Client: What surface of the target does this minibinder cover?

Consultant: A mostly helical face of a type III secretion protein from Acetobacteraceae, comprising a hydrophobic patch, a cluster of arginines and an acidic stretch.

Client: Here is the target: MDDPTVGLMAVIPVPMAQKLVRLRELRAAQARKTALLRTQEAHAGWEDVKRSQTVLDSHREHWRAVEAEGTARMNGTVSPQALRDRHDHLGALADRAIALQKDVGLRADTARKQDEAAALAWRAHREFDQRCGHAARLLDGARNAERREQEALDEQELEDLALMRHAARDFEGS

And the starting binder: DHLNIDEIDPVVVAFFKEQYIVYERKWARLLAAYEATDLNTIDGARLGRRLMHQLNKTSNTLKMIAAIIKAKQ

Modelled complex:
């Protein structure tokens, strides 16, 4: 078993480096797709908050209108039952406002969590994107090493031919 | 200047295991071709040198892949 301590600056072969780049590009693309999905979910969450706030605001406007209407009618004679009915109605409107306010809060909490999930997914994508950069540098190094190797082989071939010509000259001169 | 092994995940380790098999098969083919080469002719001597160079290169690639796999186990 070979020594795992690596001064092995052995150059990754170009076909292997090309496959590694492709693999890491695929992983980065998958991470980007997830990050985009999480971003879309967070946007939808904040739209839900906006809609729930609109419902609450509309209810508060209705509540104020009922209060104003009832105040105007109190100038006339009213029965004890009419007073109890008004009190119960205003109480129900107040109770609904509390429930709607709570619902807005819960939806805002959900939307904030969705923002956090999107941020984490984008961080993961950036990490995979950095790994693509490392693989691309490995590929560049592999290509440069292959070129230098071919140049050295070409130079050796020329030297071999020169030696053969020298040997042929010496033989003919004998 | 060296391969950054700390960034390799299990999917990439499986890739290197697959590559080991590919290059092991290449090494075997090169050896068979070298053994069949007539080194007593000029053309055969040239082919033999090219095959020996490729055998050494493939052997170094196998050593590198093995080291990467061992570091991750």
């Amino acid at each position: 078993m070979d020594d795992p301590t690596v001064g092995l600056m052995a150059v990754i072969p170009v076909p292997m480096a090309q496959k590694l780049v492709r693999l890491r590009e695929l992983r980065a693309a998958q991470a980007r797709k997830t990050a985009l999905l999480r971003t879309q979910e967070a946007h939808a969450g904040w739209e839900d908050v906006k809609r729930s706030q609109t419902v609450l605001d509309s209810h508060r406007e209705h509540w104020r209108a009922v209060e104003a209407e009832g105040t105007a009618r109190m100038n006339g004679t009213v029965s004890p039952q009419a007073l109890r009915d008004r009190h119960d109605h205003l109480g129900a409107l107040a109770d609904r406002a509390i429930a709607l306010q709570k619902d807005v809060g819960l939806r805002a909490d959900t939307a904030r969590k969705q923002d956090e999930a999107a941020a984490l997914a984008w961080r993961a994508h950036r990490e995979f994107d950095q790994r693509c950069g490392h693989a691309a540098r490995l590929l560049d190094g592999a290509r440069n090493a292959e070129r230098r190797e071919q140049e050295a082989l070409d130079e050796q071939e020329l030297e071999d031919l020169a030696l053969m010509r020298h040997a042929a000259r010496d033989f003919e001169g004998s | 200047d060296h391969l950054n092994i700390d960034e390799i995940d299990p999917v990439v380790v499986a890739f290197f295991k697959e590559q080991y098999i590919v290059y092991e098969r290449k090494w075997a083919r090169l050896l068979a071709a070298y053994e069949a080469t007539d080194l007593n002719t000029i053309d055969g001597a040239r082919l033999g040198r090219r095959l020996m160079h490729q055998l050494n290169k493939t052997s170094n690639t196998l050593k590198m892949i093995a080291a990467i796999i061992k570091a991750k186990q």

How are variants judged?

Consultant: Each is compared with the parent, the best binder so far. Structures and binding changes alike are computed predictions, not measurements.

Client: Binder Arg46 pairs with target Glu157, Lys63 has no steady contact, and Ala67 grazes target Pro4. Is binding impaired by arginine 46 to glutamate, lysine 63 to arginine and alanine 67 to serine?

Consultant: Yes, the prediction is severely impaired binding, with no reliable pose. Glu46 may repel target Glu157, though its effect isn't isolated.

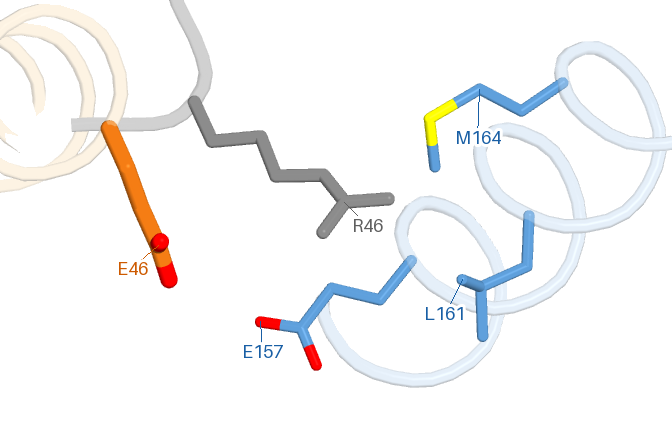
Arginine 46 to glutamate near target Glu157, with the old side chain gray, the new orange and target residues blue. These views use one predicted model apiece and draw its polar contacts as dashes; the discussion ignores those that don't recur across predictions.

Client: Binder Asp9 pairs with target Arg27, Val12 skims target Leu20, Leu23 and Arg24, and Gln19 rests on target Met16. Would aspartate 9 to glutamate, valine 12 to alanine and glutamine 19 to methionine raise or lower binding?

Consultant: Lower it, the prediction says. The binder's placement becomes uncertain, so contacts offer no explanation.

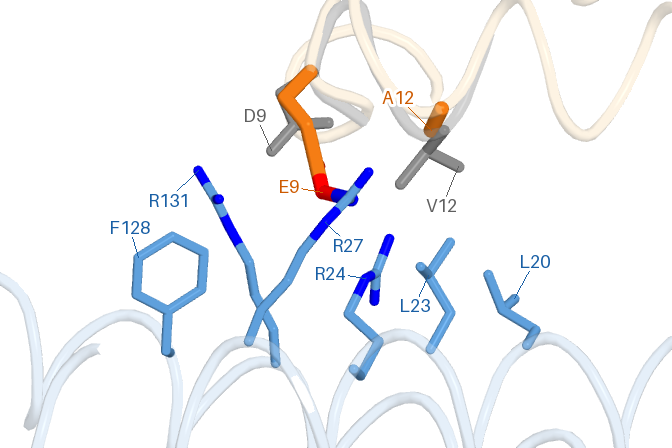
Aspartate 9 to glutamate and valine 12 to alanine near target Leu23, Arg24 and Arg27.

Client: Binder Phe15 covers target Met16, Lys19, Leu20 and Leu23; Lys57 pairs with target Glu149; Met64 meets target Ala10 and Ile12. What is the net effect of phenylalanine 15 to glutamate, lysine 57 to tyrosine and methionine 64 to phenylalanine?

Consultant: A large predicted loss, without a dependable pose. Putting charge on a hydrophobic patch and removing a salt bridge could both hurt.

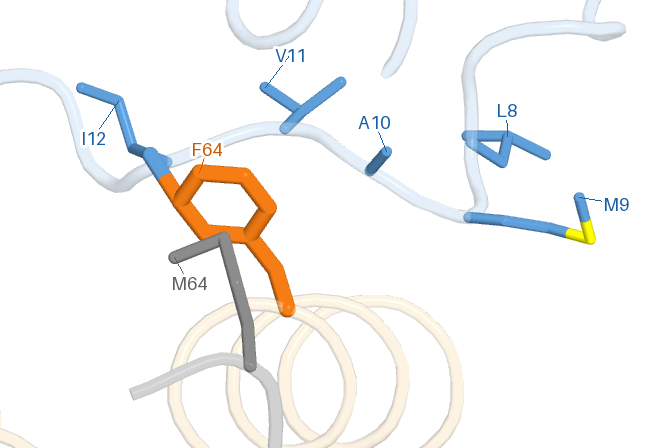
Methionine 64 to phenylalanine near target Ala10 and Ile12.

Client: Binder Lys26 and Ile42 lack steady contacts, while Ala67 brushes target Pro4. With lysine 26 to leucine, isoleucine 42 to proline and alanine 67 to glycine, is the binder stronger or weaker?

Consultant: Weaker, as modelled, and its position is unresolved. Proline and glycine may destabilize its second helix.

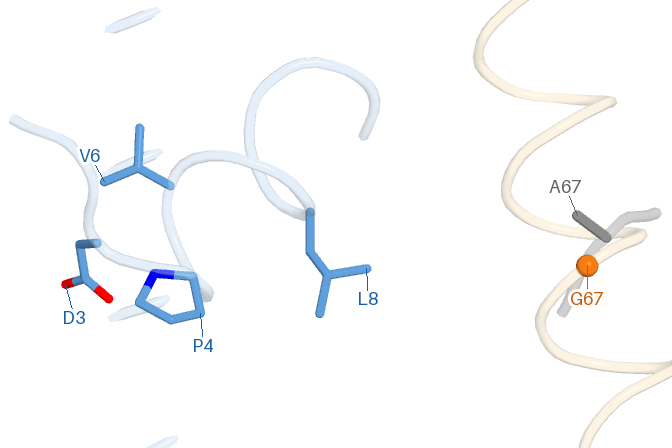
Alanine 67 to glycine near target Pro4 and Val6.

Client: Binder His2 and Ala32 have no regular partners, and Val12 only skims the target. Do histidine 2 to asparagine, valine 12 to glutamate and alanine 32 to lysine weaken or strengthen the grip?

Consultant: They greatly strengthen the predicted grip, and this becomes the parent. Glu12 forms a salt bridge with target Arg24, Asn2 meets target Met9, and Lys32 stays free. The pose shifts: binder Asp9 pairs with target Arg131 and binder Glu7 gains a backbone hydrogen bond with target Arg24, while binder Val11 leaves target Leu23. Another acid among the arginines plausibly helps, though three mutations share the credit.

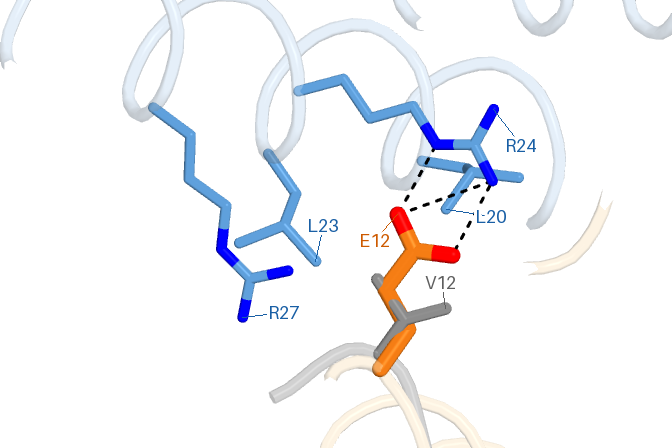
Valine 12 to glutamate near target Arg24 and Arg27.

Client: Binder Leu3 touches target Leu138, Phe16 target Met16, and Tyr23 target Pro13 and Met16. Is binding impaired by leucine 3 to phenylalanine, phenylalanine 16 to proline and tyrosine 23 to methionine?

Consultant: Yes, heavily in the prediction, and no clear pose emerges. Proline probably disrupts the first helix, and two aromatic partners of target Met16 disappear.

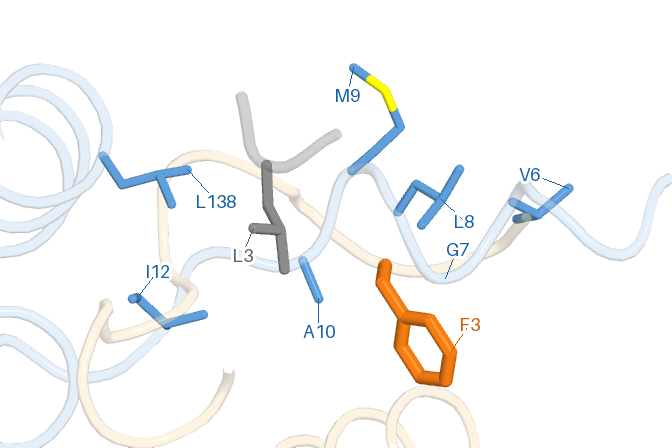
Leucine 3 to phenylalanine, overlaid on the parent's pose, near target Ile12 and Leu138.

Client: Binder Asp1 grazes target Gly141 and Arg148; Ala14 and Glu18 lack steady partners. Would aspartate 1 to serine, alanine 14 to lysine and glutamate 18 to lysine raise or lower binding?

Consultant: Neither; expected binding is similar, so the parent stays. Ser1 brushes target Val11 and neither lysine engages, suggesting tolerant positions.

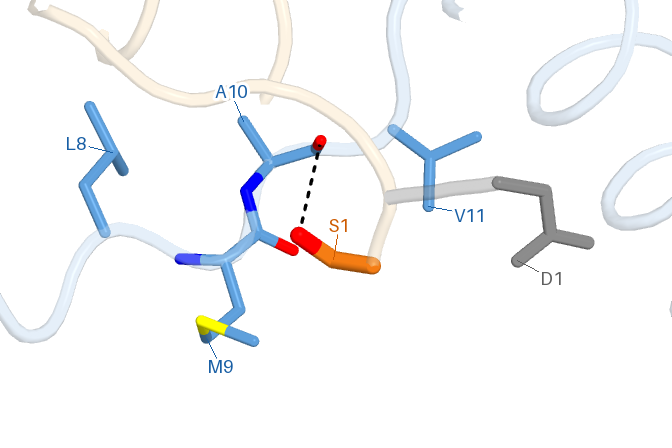
Aspartate 1 to serine near target Val11, with the parent overlaid on the new pose.

Client: Binder Ile5 is unengaged, Glu12 pairs with target Arg24, and Tyr23 covers target Pro13 and Met16. What is the net effect of isoleucine 5 to glutamine, glutamate 12 to threonine and tyrosine 23 to threonine?

Consultant: A large computed loss. Gln5 stays free, and the threonines scarcely reach target Arg24 and Met16. Binder Leu3 also loses target Leu138, and binder Met64 loses target Met16. Both the missing charge and the thinner packing probably matter.

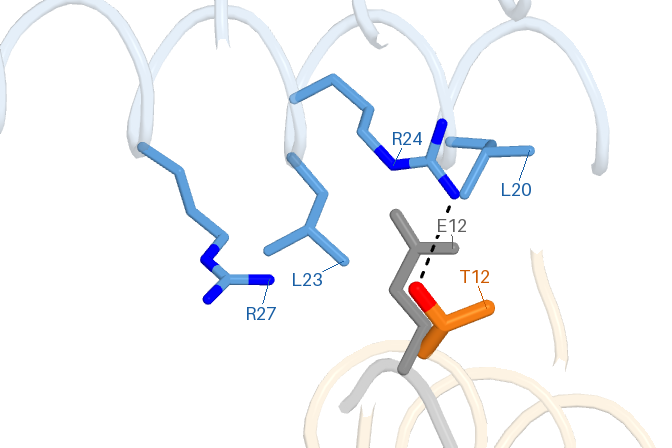
Glutamate 12 to threonine near target Arg24.

Client: Binder Asp9 and Glu12 pair with target Arg131 and Arg24; Arg46 now just brushes target Glu157, Leu161 and Met164. Is the binder stronger or weaker with aspartate 9 to serine, glutamate 12 to tyrosine and arginine 46 to lysine?

Consultant: Much weaker, by prediction, with no trustworthy placement. Removing two acids from the arginine cluster is the likely cause.

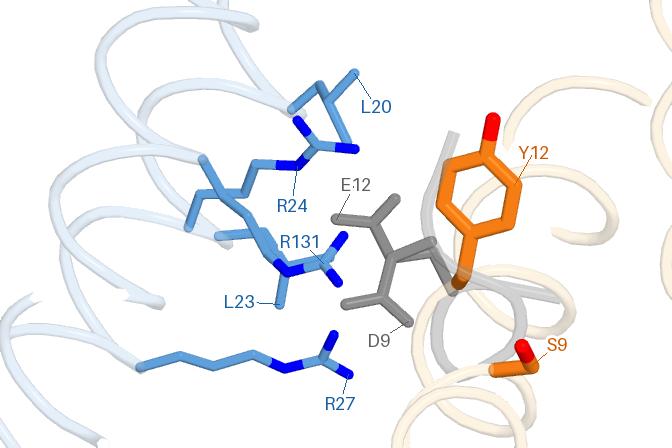
Glutamate 12 to tyrosine and aspartate 9 to serine, overlaid on the parent's pose, near target Arg24 and Arg131.

Client: Binder Pro10, Leu47 and Arg49 make no lasting contacts in this parent. Do proline 10 to glutamate, leucine 47 to arginine and arginine 49 to lysine weaken or strengthen the grip?

Consultant: They strengthen the modelled grip, and all three carry forward. Lys49 pairs with target Asp160, as Arg49 does in the starting design, while Glu10 and Arg47 stay free. Binder Glu7 trades its backbone bond with target Arg24 for a salt bridge, leans on target Arg131 and hydrogen-bonds to target His134. Better charge pairing in both regions may explain the gain.

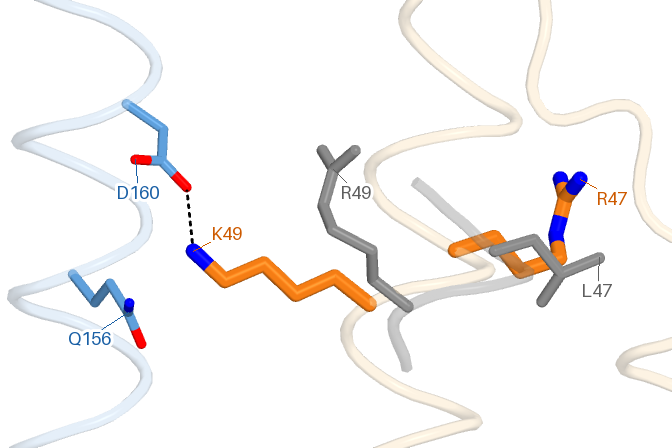
Arginine 49 to lysine and leucine 47 to arginine, with target Gln156 and Asp160.

Client: Besides those Glu7 contacts, binder Phe15 covers the hydrophobic patch, and His53 hydrogen-bonds to target Glu149 and touches target Leu153. Is binding impaired by glutamate 7 to tyrosine, phenylalanine 15 to tyrosine and histidine 53 to lysine?

Consultant: Yes, predicted binding falls sharply. In a shifted pose, Tyr7 makes only backbone hydrogen bonds with target Arg24 and Arg131, Tyr15 loses target Leu20 and Leu23, and Lys53 merely grazes the target. Binder Val11 and Glu12 pick up those leucines, apparently without making up for the losses.

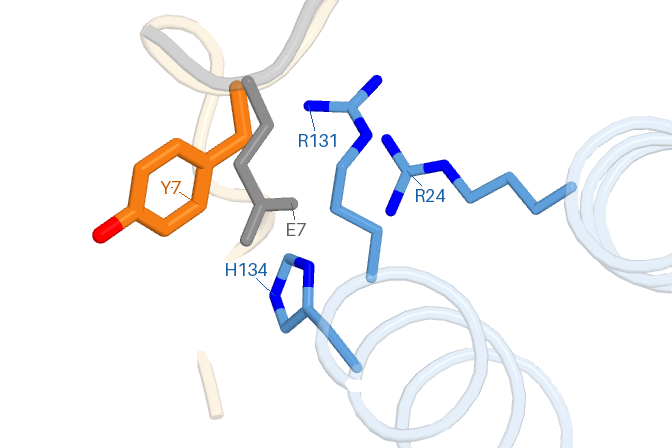
Glutamate 7 to tyrosine near target Arg24, Arg131 and His134.

Client: Binder Glu12 pairs with target Arg24, Gln19 meets target Met16, and Ile42 skims target Met164. Would glutamate 12 to arginine, glutamine 19 to isoleucine and isoleucine 42 to alanine raise or lower binding?

Consultant: They are expected to lower it greatly. No pose is convincing, perhaps because Arg12 repels the target's arginines.

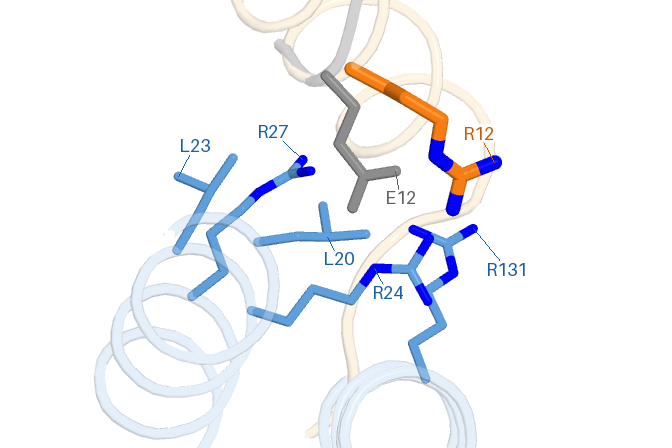
Glutamate 12 to arginine, overlaid on the parent's pose, near target Arg24 and Arg27.

Client: Binder Glu7 and Glu12 share target Arg24, and Asn60 rests on target Ala10. What is the net effect of glutamate 7 to lysine, glutamate 12 to glutamine and asparagine 60 to aspartate?

Consultant: A steep predicted loss, leaving the pose in doubt. Target Arg24 loses both acidic partners, which probably contributes.

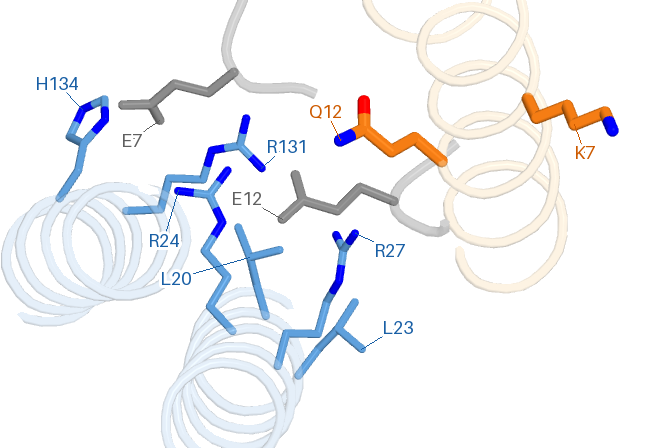
Glutamate 12 to glutamine and glutamate 7 to lysine, overlaid on the parent's pose, near target Arg24 and His134.

Client: Binder Asn2 brushes target Leu138, while Ile21 and Ala67 are unengaged. Would asparagine 2 to histidine, isoleucine 21 to lysine and alanine 67 to glycine make a stronger or weaker binder?

Consultant: Neither; the prediction is comparable and the parent stays. His2 also brushes target Leu138, while binder Leu3 loses its packing there, suggesting that contact is dispensable.

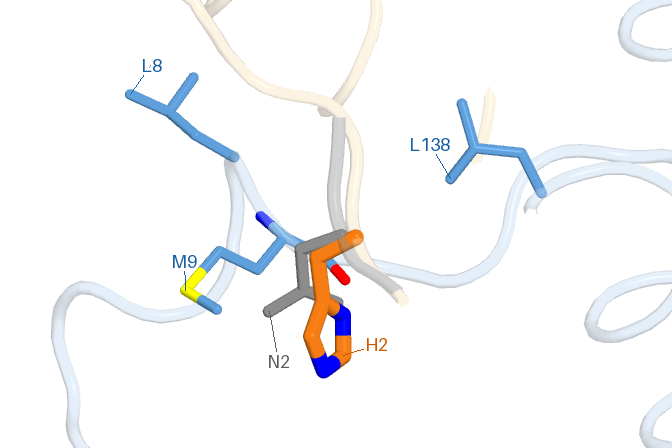
Asparagine 2 to histidine near target Met9 and Leu138.

Client: Binder Asn2 grazes target Leu138, and Arg46 and Arg50 both pair with target Glu157. Do asparagine 2 to tyrosine, arginine 46 to lysine and arginine 50 to lysine weaken or strengthen the grip?

Consultant: The computed grip is essentially unchanged, so none is kept. Tyr2 remains marginal and Lys50 disengages, but Lys46 holds target Glu157. One salt bridge there may suffice.

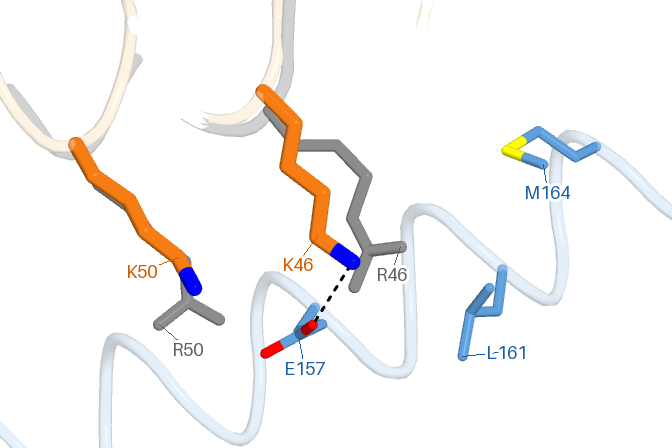
Arginine 46 to lysine and arginine 50 to lysine near target Glu157.

Client: Binder Leu3 meets target Leu138, Ile42 skims target Met164, and Met64 covers target Ala10, Ile12 and Met16. Is binding impaired by leucine 3 to isoleucine, isoleucine 42 to threonine and methionine 64 to arginine?

Consultant: No, predicted binding is preserved, and the parent stays. Ile3 adds target Ile12, and Thr42 remains peripheral. Arg64 loses target Met16 but keeps the other packing and hydrogen-bonds to target Ala10's backbone. Its long chain may stand in for methionine.

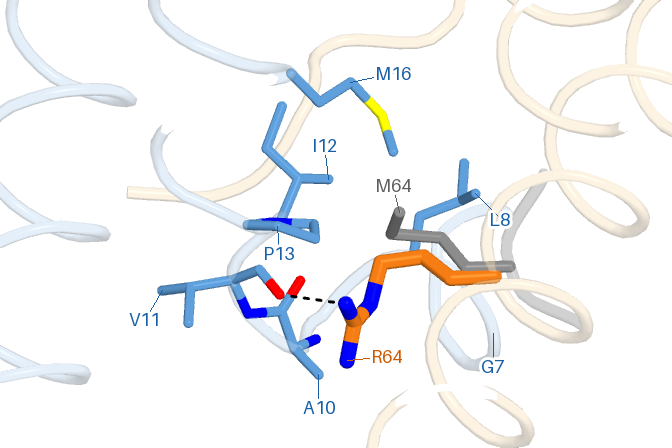
Methionine 64 to arginine near target Ala10, Ile12 and Met16.

Client: Binder Glu7 engages target Arg24, Arg131 and His134, Thr61 touches target Pro13, and Ala67 is free. Would glutamate 7 to leucine, threonine 61 to valine and alanine 67 to leucine raise or lower binding?

Consultant: Lower it, as modelled. Leu7 retains packing against target His134 but has only a backbone hydrogen bond with target Arg24. Val61 keeps target Pro13, and Leu67 stays free. As the pose shifts, binder Met64 gains target Met9 and binder Asp9 loses target Arg27. The lost salt bridges seem the likeliest cause.

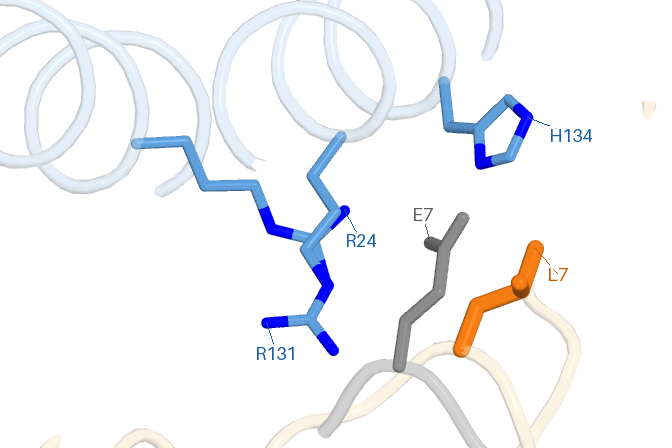
Glutamate 7 to leucine near target Arg24, Arg131 and His134.

Client: Which design is best overall?

Consultant: The one combining histidine 2 to asparagine, valine 12 to glutamate and alanine 32 to lysine with proline 10 to glutamate, leucine 47 to arginine and arginine 49 to lysine. It has a confidently modelled interface and far better predicted binding than the start: DNLNIDEIDEVEVAFFKEQYIVYERKWARLLKAYEATDLNTIDGARRGKRLMHQLNKTSNTLKMIAAIIKAKQ

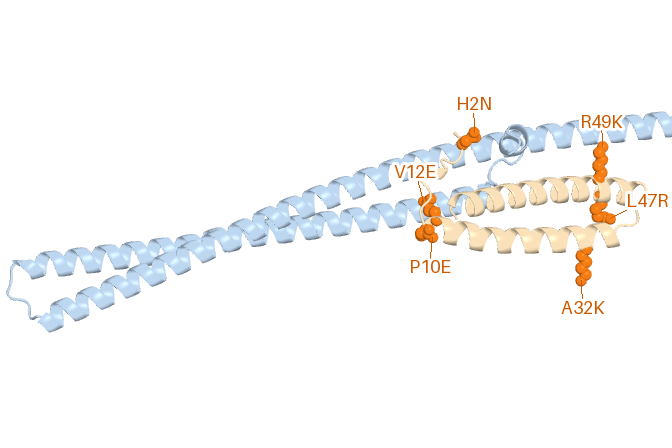
The final complex, target pale blue and binder pale orange, with side chains that differ from the start as orange spheres.

Client: What does this target want from a binder?

Consultant: The mutations come in groups, so individual roles are inferred. The predictions favor acids at binder positions 7, 9 and 12, facing target Arg24, Arg27 and Arg131. They favor keeping the binder's aromatic Phe15, Phe16 and Tyr23 around target Met16, with a long side chain at 64 against target Ala10 and Ile12. Along the acidic stretch, they favor positive charges at binder 46, 49 and 57, facing target Glu157, Asp160 and Glu149, with binder His53 alongside.

They disfavor removing or reversing those matched charges, putting polar or small residues in place of the aromatics, and introducing proline into the helices.